Changing an antibody Fv against a Lactococcus Ig domain-containing protein

Target sequence: MESLKISLINLSNGLTNSNSHIQYQGYVQNIGWQNPVQDGTIAGTIGNNLRLEALKINLTGNISKYFSISYRAHVENIGWEPFVTDGIISGTVGKGLRIEAIEIQITLK

Starting design, with each chain numbered sequentially: VH: QVKLVESGGGVVQPGRSLRLSCEASGFTFSDKGMHWVRQAPGKGLEWVAVIGPDDEFKYYADSVKGRFTISRDNSKNTVFMQMDSLRAEDTAVYYCHRYYLLRDYPEDYWGQGTLVTVSS VL: DIQMTQSPSTLSASVGDRVTITCRASQFGSNLSAWYQQKPGKAPKLLIYKTSNLESGVPSRFSGSGSETHFTLTISSLQPDDVATYYCQENGLVSLTFGQGTKVEIK

Backbone model:
Amino acid sequence: MESLKISLINLSNGLTNSNSHIQYQGYVQNIGWQNPVQDGTIAGTIGNNLRLEALKINLTGNISKYFSISYRAHVENIGWEPFVTDGIISGTVGKGLRIEAIEIQITLK
Amino acid sequence: QVKLVESGGGVVQPGRSLRLSCEASGFTFSDKGMHWVRQAPGKGLEWVAVIGPDDEFKYYADSVKGRFTISRDNSKNTVFMQMDSLRAEDTAVYYCHRYYLLRDYPEDYWGQGTLVTVSS
Amino acid sequence: DIQMTQSPSTLSASVGDRVTITCRASQFGSNLSAWYQQKPGKAPKLLIYKTSNLESGVPSRFSGSGSETHFTLTISSLQPDDVATYYCQENGLVSLTFGQGTKVEIK
């Protein structure tokens, strides 16, 4: 995996759809941590053959008052890591291991 | 040591109102969502409503929307359900329920239930 | 809304039999499918969460499997204590959905 983008959809519920964002940040081969991005912006790179090695995901705004976000990475040679929440690193830093897949879940607090 | 205790059930005529309470202890209540789940006699489980950690985020099953109101008082560790315009089909045991199964330490807590009977 | 179709509605088996209960969701949920056991006059008890994780204190003869919209609860060797009604459960973003239940009896 070299890049990904994540969006919130179907936020038609009145209490959660204003000022609600999904923020994420990638650790990229030879670059390190990129700046955080949100709401469908690409994390990582395209066409450069640079691994995405770690990821942080958190909710911001109104949705973060009511929902938790949980995620885990499938990491090269390691497999699935345990689920982490709200901005905790998933993946590895400084080991040269790619993220191969990711699982993301949102649940009410 | 976790405990959920429902109260306020009883026998009422159709069209009347009841208010259920659920008092929580043994866990941090104020940052957690809570559910009501009901079970009609001899029937399955039916989700009724959810409230988020504050008294603002609320959702209802279609069968109760507009008639039932969920609320909470975090200073009393209590969830409420105001049930208006009660119908015979609302007859059920009502359970207060903490549901959070996303992680390795699930929170799945149920009260004993309180019986609501709506009959003439 | 997610609909959960559970089968069979009633299951009668002998002690020691392997029993299987199935549940089909009408659409993808949050992938937090669970199985509950309920005995008469008691609140439901969580057996399985996140499809296949065994809750603490639940006998190892219980197991869960499945993915997406198809889920299975298996009791590898039915015991008298397993006579109960079993519910599958899935959640949407804010709501919970239960199957209609499977009553398990011993012949």
């Amino acid at each position: 995996m070299e890049s990904l983008k994540i969006s919130l959809i179907n936020l038609s519920n009145g209490l959660t759809n204003s000022n609600s964002h999904i923020q994420y940040q990638g650790y990229v081969q030879n670059i390190g941590w990129q700046n955080p991005v949100q709401d469908g912006t690409i994390a990582g790179t395209i066409g450069n053959n640079l691994r995405l090695e770690a990821l942080k995901i958190n909710l911001t705004g109104n949705i973060s008052k009511y929902f938790s976000i949980s995620y885990r990475a499938h990491v090269e040679n390691i497999g699935w890591e345990p689920f982490v929440t709200d901005g905790i690193i998933s993946g590895t830093v400084g080991k040269g291991l790619r993220i191969e897949a990711i699982e993301i879940q949102i649940t009410l607090k | 040591q976790v405990k959920l205790v429902e109260s306020g059930g009883g026998v009422v005529q159709p069209g009347r109102s009841l208010r259920l309470s659920c008092e929580a202890s043994g866990f941090t209540f104020s940052d957690k969502g809570m559910h009501w789940v009901r079970q009609a006699p001899g029937k399955g489980l039916e989700w009724v409503a959810v409230i988020g950690p504050d008294d603002e985020f609320k959702y209802y099953a279609d069968s109760v929307k507009g008639r039932f109101t969920i609320s909470r008082d975090n200073s009393k560790n209590t969830v409420f359900m105001q049930m208006d315009s009660l119908r015979a089909e609302d007859t059920a045991v009502y359970y207060c329920h903490r549901y959070y199964l996303l992680r390795d330490y699930p929170e799945d807590y149920w009260g004993q239930g309180t019986l609501v009977t709506v009959s003439s | 809304d997610i609909q959960m179709t559970q089968s069979p509605s009633t299951l009668s088996a002998s002690v020691g039999d392997r029993v299987t209960i199935t549940c089909r969701a009408s659409q993808f949920g949050s992938n937090l499918s669970a199985w509950y056991q309920q005995k008469p006059g008691k609140a439901p008890k969580l057996l399985i969460y996140k499809t296949s994780n065994l809750e603490s204190g639940v006998p190892s003869r219980f197991s869960g499997s499945g993915s997406e919209t198809h889920f299975t609860l298996t009791i590898s060797s039915l015991q008298p204590d397993d006579v109960a009604t079993y519910y599958c459960q899935e959640n949407g973003l804010v709501s919970l959905t239960f199957g209609q239940g499977t009553k398990v009896e011993i012949k």

All structures and binding effects here are computed predictions, and none comes from an experiment.

1. Which way do heavy-chain F57G and R98H shift affinity? Prediction: sharply downward. In the starting design, F57 rests against target L15, Y66, F67 and L108, and R98 hydrogen-bonds to the backbone of target K109. Glycine removes the ring and histidine has a shorter reach, so either could be costly. The mutant yields no reliable bound structure.

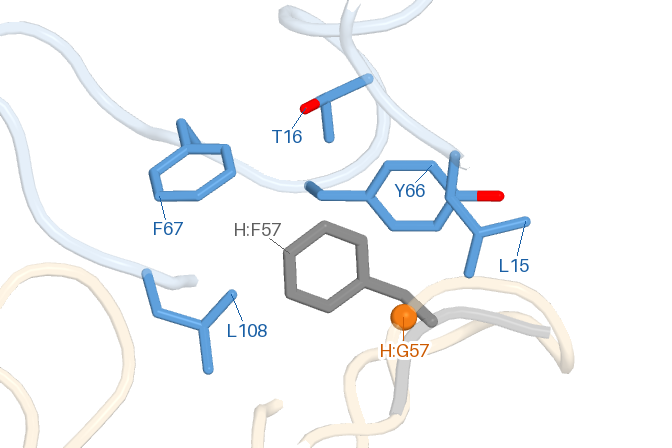
Heavy-chain F57G overlaid on the earlier pose by target L15, Y66, F67 and L108, with the old side chain gray, the new orange and target residues blue. Here and below, any dashes link polar atoms that lie close in one sampled model; the discussion ignores those that don't recur across predictions.

2. Does the mutant with heavy-chain K32W and L102N hold the target more tightly? Prediction: seemingly not; its grip loosens greatly. K32 only grazes target K109, while L102 lies on the strand residues S70, Q105 and T107 of the target. Asparagine may cover that surface poorly, or tryptophan may crowd its neighbours. With no dependable model of the complex, the cause stays open.

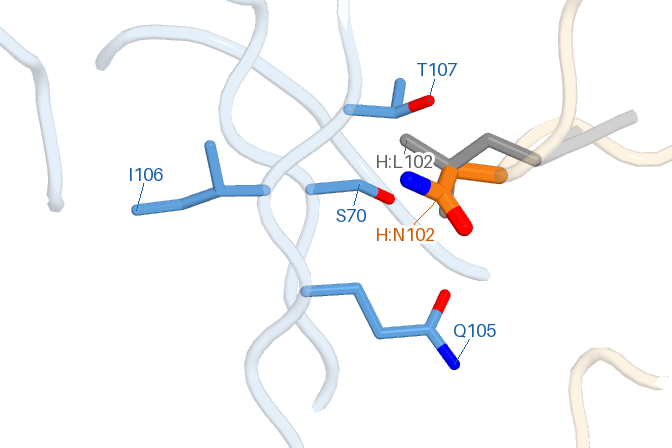
Heavy-chain L102N overlaid on the earlier pose by target S70, Q105 and T107.

3. Could you say whether heavy-chain V50K and D54M favour binding? Prediction: no, they are highly unfavourable. V50 touches target L108, and D54 lies against target Y66 and hydrogen-bonds to it. Lysine would bring a charge to a nonpolar contact, and methionine is a poor hydrogen-bond partner. Both are plausible reasons why the mutant cannot be placed confidently on the target.

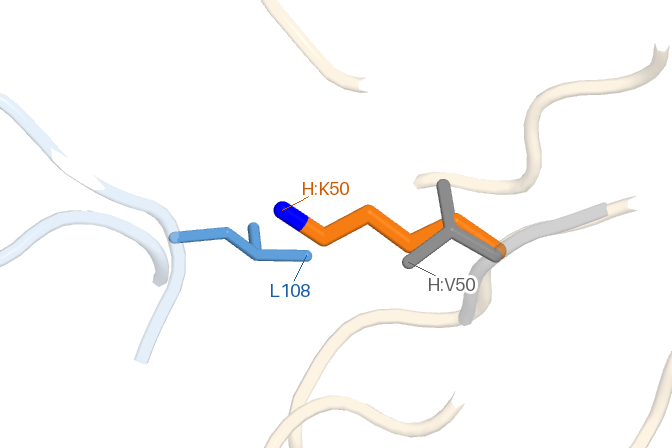
Heavy-chain V50K overlaid on the earlier pose by target L108.

4. Is binding impaired by heavy-chain Y59G and R103G with light-chain L93F? Prediction: not at all; it is greatly enhanced. Where L93 reached only target F67, F93 also covers L11, S12 and L15, suggesting that a broad ring suits this largely nonpolar patch. G59 gives up most of the tyrosine's contact with target N13, but heavy-chain F57 now touches N13 and the heavy-chain K58 backbone hydrogen-bonds to it. Heavy-chain L102 adds target S68, while light-chain V94 leaves target F67. Neither R103 nor G103 contacts the target steadily. The credit cannot be divided, and all three changes enter the running best.

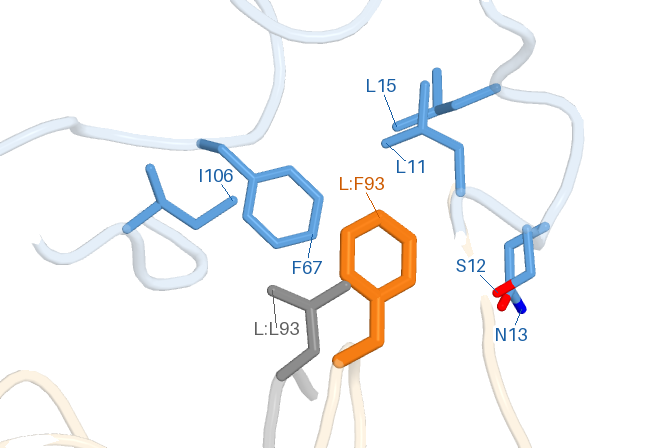
Light-chain L93F by target L11, S12, L15 and F67.

5. Do heavy-chain D54F and F57M with light-chain L32T sacrifice binding strength? Prediction: yes, a great deal of it. F54 cannot keep the aspartate's hydrogen bond to target Y66, and M57 replaces the ring spanning target N13, L15, Y66, F67 and L108 with a flexible chain. T32 is shorter than the leucine that met target Q105 and T107. Any of these could matter, and no trustworthy pose emerges.

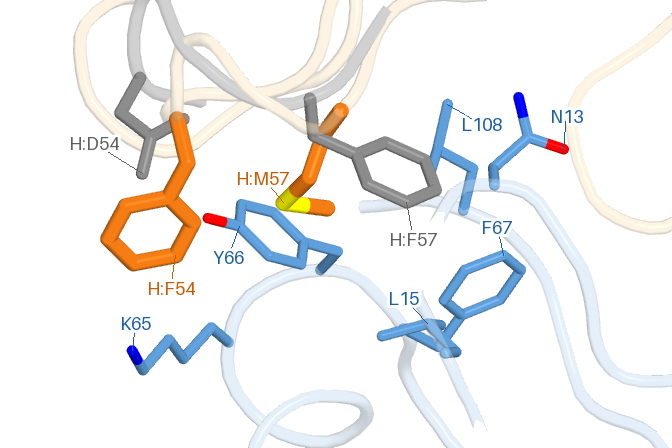
Heavy-chain F57M and D54F overlaid on the earlier pose by target L15, Y66, F67 and L108.

6. In which direction do heavy-chain G33S and light-chain L32K move affinity? Prediction: upward. S33 keeps the glycine's backbone-to-backbone hydrogen bond with target K109, adds another bond to that backbone and touches target L108. A small hydroxyl seems to fit here. K32 exchanges contact with target Q105 and T107 for a salt bridge to target E103. The gain comes although heavy-chain Y100 loses its hydrogen bond to target S68, heavy-chain L102 leaves S68, and light-chain N31 loses its bond to E103. Both changes are kept.

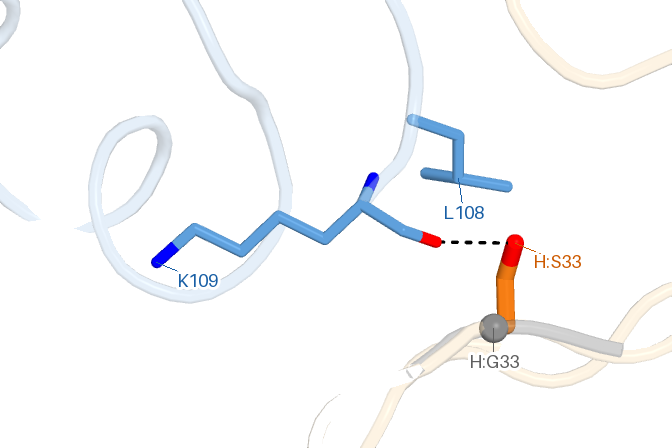
Heavy-chain G33S by target L108 and K109.

7. Is the target held more tightly with heavy-chain G59N and R98K and light-chain F93Y? Prediction: seemingly not; the grip loosens. K98 loses the arginine's hydrogen bond to the target K109 backbone. Y93 keeps target F67 and gains I106 but leaves L11, S12 and L15, and the light-chain K32 salt bridge disappears. N59, like glycine, only brushes target N13. These losses apparently outweigh new contacts from heavy-chain Y100, G103 and D104 to target S68, Q105 and F83, respectively.

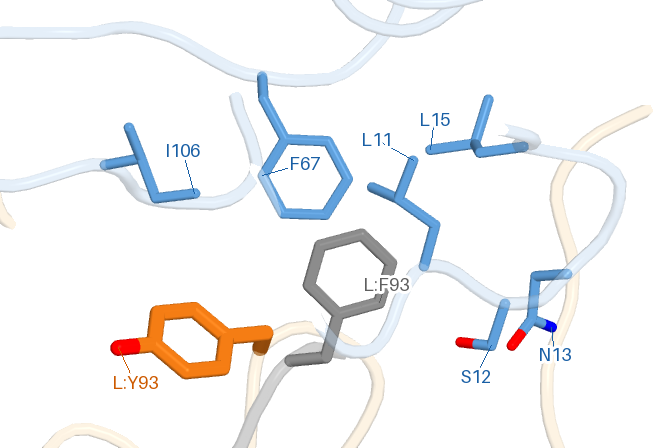
Light-chain F93Y by target L11, S12, L15, F67 and I106.

8. Are heavy-chain Y100I and light-chain K32Q favourable for binding? Prediction: no, unfavourable. I100 still meets target T107 and K109 but misses L108, which the longer tyrosine reached. Q32 turns the salt bridge to target E103 into a hydrogen bond from an uncharged side chain. Either the smaller footprint or the lost charge could account for the decline.

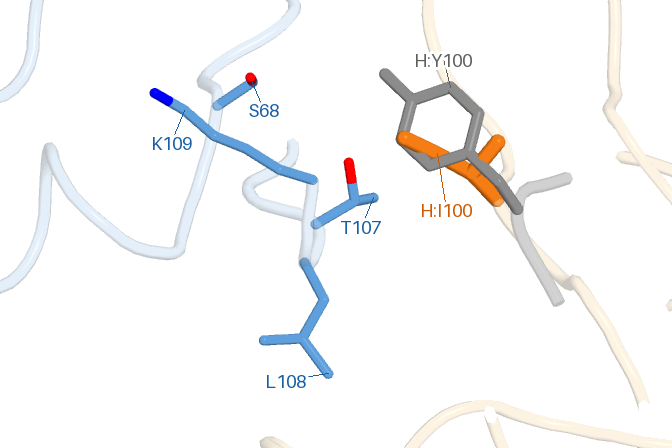
Heavy-chain Y100I by target T107, L108 and K109.

9. Do heavy-chain S33Q and light-chain V94W impair binding? Prediction: yes, severely. S33 sits close against target L108 and the K109 backbone, and V94 touches target N13. Both replacements are considerably larger, so crowding is a reasonable guess, but the mutant has no convincing bound model to check it against.

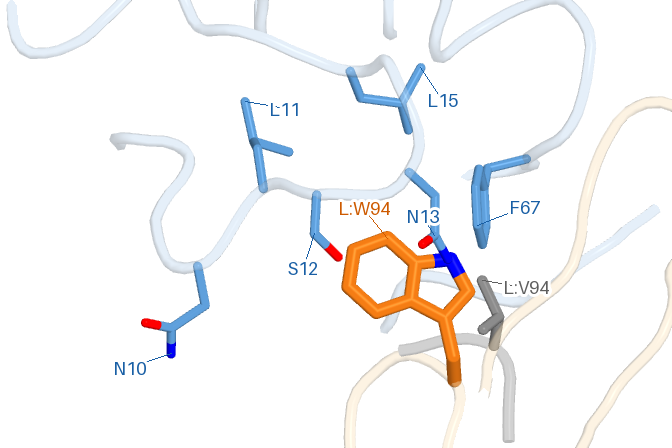
Light-chain V94W overlaid on the earlier pose by target S12, N13 and L15.

10. Is strength sacrificed by heavy-chain P53L and F57L with light-chain F93L? Prediction: yes, it is. L57 keeps target L15, Y66 and F67 but loses N13 and L108, while L93 retreats to F67 alone. Leucine seems too small to stand in for these rings. L53 adds target K65 to the proline's contact with Y66, heavy-chain D54 forms a salt bridge with K65, and light-chain V94 regains target F67, without making up the difference.

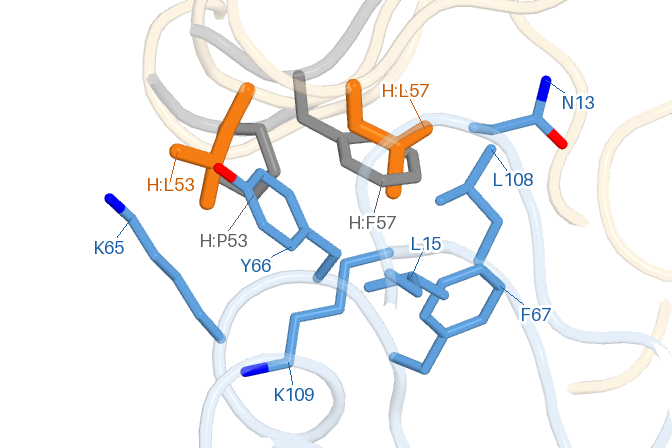
Heavy-chain F57L and P53L by target N13, L15, K65, Y66, F67 and L108.

11. Where does affinity go with heavy-chain P53L, F57Y and L102Q? Prediction: downward. Y57 keeps all the phenylalanine's partners, and L53 again reaches target K65, as does the heavy-chain D54 salt bridge. Q102 hydrogen-bonds to target Q105 but leaves S70. Around the target's loop, heavy-chain K58 loses its bond to N13, light-chain F93 leaves S12, and light-chain V94 moves from N13 to F67 and L108. That loosening may matter, though it cannot be traced to one change.

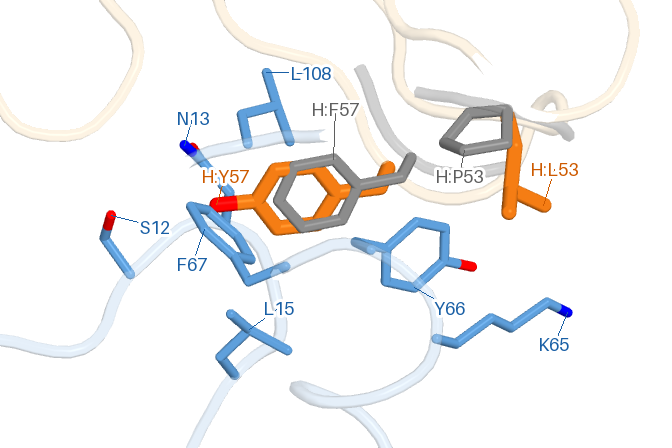
Heavy-chain F57Y and P53L by target N13, L15, K65, Y66 and F67.

12. Does the mutant with heavy-chain P53V and P106I grip the target more tightly? Prediction: seemingly yes. The compact V53 keeps target Y66 and adds K109. Heavy-chain D54 gains the salt bridge to target K65, heavy-chain Y100 hydrogen-bonds to target S68, and heavy-chain L102 touches S68 again, although light-chain K32 loses its salt bridge to target E103. Position 106 has no steady contact as either residue, so any effect is presumably indirect, perhaps through loop shape. Both changes join the running best.

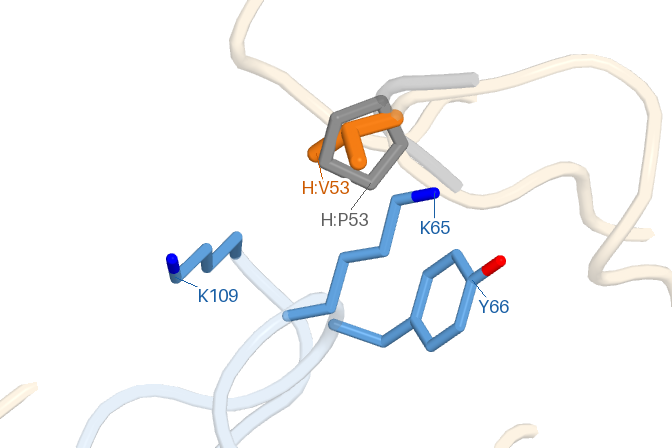
Heavy-chain P53V by target K65, Y66 and K109.

13. Would you call heavy-chain D54L and light-chain F93Y favourable for binding? Prediction: no, unfavourable. L54 still lies on target Y66 but gives up both the hydrogen bond to it and the salt bridge to K65, while heavy-chain E56 picks up a bond to Y66. Y93 gains target N13 and a hydrogen bond to the S12 backbone, yet loses L15, as it did in mutant 7. Light-chain V94 leaves target N13. The new polar contacts apparently do not repay these losses.

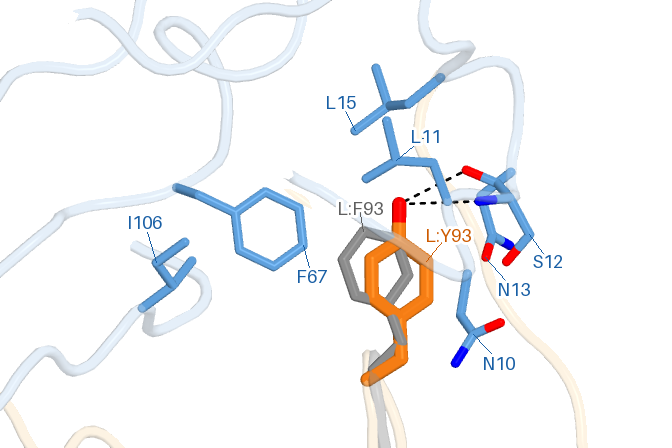
Light-chain F93Y by target L11, S12, N13, L15 and F67.

14. Is binding impaired by light-chain G29D and K32R? Prediction: no, it is about the same. In the running best, K32 now lies against target Q105 and hydrogen-bonds to the backbone of target I106. Arginine, also long and positive, does likewise. Neither G29 nor D29 has a steady partner on the target. The running best stays unchanged.

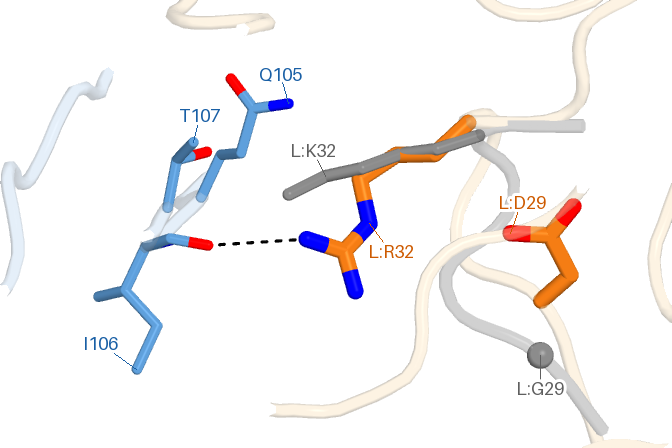
Light-chain K32R and G29D by target Q105, I106 and T107.

15. Do heavy-chain S33L and light-chain K32R cost binding strength? Prediction: yes, heavily. The binder shifts on the target. L33 loses target L108 and the hydrogen bonds to K109, touching Y66 instead, and R32 bonds to the backbone of target L108 in place of I106. Heavy-chain V53 leaves target K109 and heavy-chain D54 leaves target Y66, while new backbone hydrogen bonds form elsewhere. Because K32R was tolerated in mutant 14, the likelier cause is that leucine is too bulky for position 33.

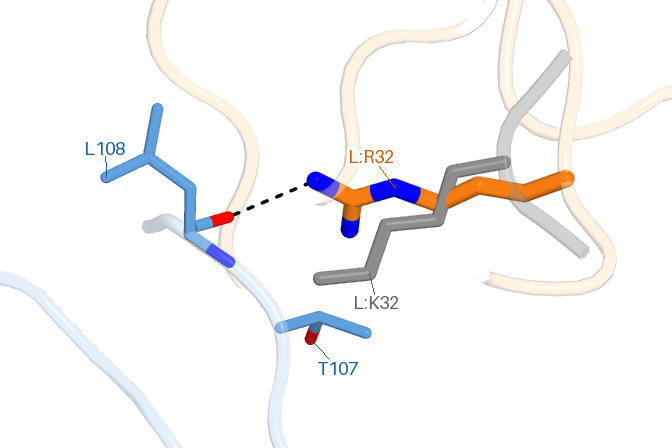
Light-chain K32R by target T107 and L108, with the old binder overlaid on the new pose.

16. Which way do heavy-chain K32Y, Y100F and G103L shift affinity? Prediction: downward. F100 lacks the hydroxyl that can bond to target S68, and it also loses contact with S68, T107 and L108, keeping only K109. L103 touches target F83 and T85 but gives up the glycine's backbone hydrogen bond to Q105. Heavy-chain L102 lifts off target I69, S70 and T107, suggesting that the loop sits less snugly on the strands. Y32, like lysine, scarcely meets target K109.

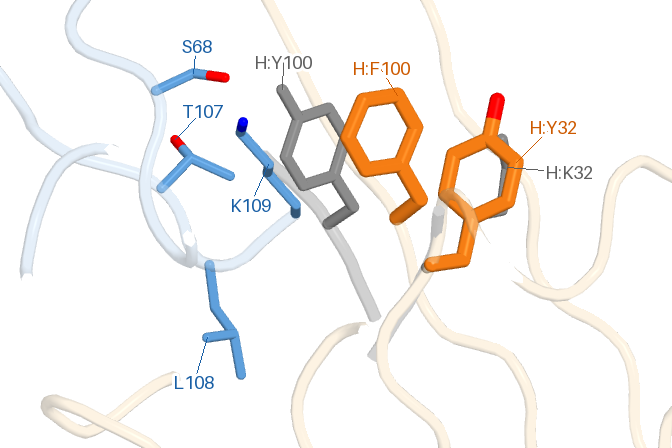
Heavy-chain Y100F and K32Y by target S68, T107, L108 and K109.

The best design overall is mutant 12, predicted to bind far better than the start, with a confidently modelled interface. It carries heavy-chain G33S, P53V, Y59G, R103G and P106I, and light-chain L32K and L93F.

Final design: VH: QVKLVESGGGVVQPGRSLRLSCEASGFTFSDKSMHWVRQAPGKGLEWVAVIGVDDEFKGYADSVKGRFTISRDNSKNTVFMQMDSLRAEDTAVYYCHRYYLLGDYIEDYWGQGTLVTVSS VL: DIQMTQSPSTLSASVGDRVTITCRASQFGSNKSAWYQQKPGKAPKLLIYKTSNLESGVPSRFSGSGSETHFTLTISSLQPDDVATYYCQENGFVSLTFGQGTKVEIK

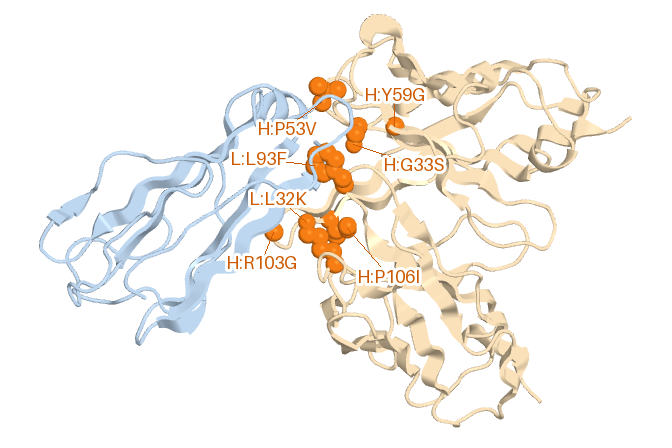
The whole final complex, with the target pale blue, the binder pale orange and side chains that differ from the start as orange spheres.

What does this target want from a binder? The predictions favour phenylalanine at heavy-chain 57 and light-chain 93, covering the nonpolar patch around target L15 and F67. Beside it, they favour a compact valine at heavy-chain 53 against target Y66 and K109, and aspartate at heavy-chain 54 to pair with target K65 and Y66. The backbone of target K109 is best served by a small serine at heavy-chain 33 and arginine at heavy-chain 98.

Along the target's strands, the models favour heavy-chain Y100 and L102 over S68, S70 and T107, with the backbones of heavy-chain L101 and G103 hydrogen-bonding to target T107 and Q105. Light-chain 32 suits lysine or arginine near target Q105 and I106, and light-chain K50 supplies a salt bridge to target E103, though it lies near the like-charged target R72.

The predictions discourage bulk at heavy-chain 33, nonpolar residues at heavy-chain 54, polar amides at heavy-chain 102, and replacing the rings at heavy-chain 57 and 100 or light-chain 93, even with close relatives. Every mutant combines changes, so these preferences for single positions remain inferences.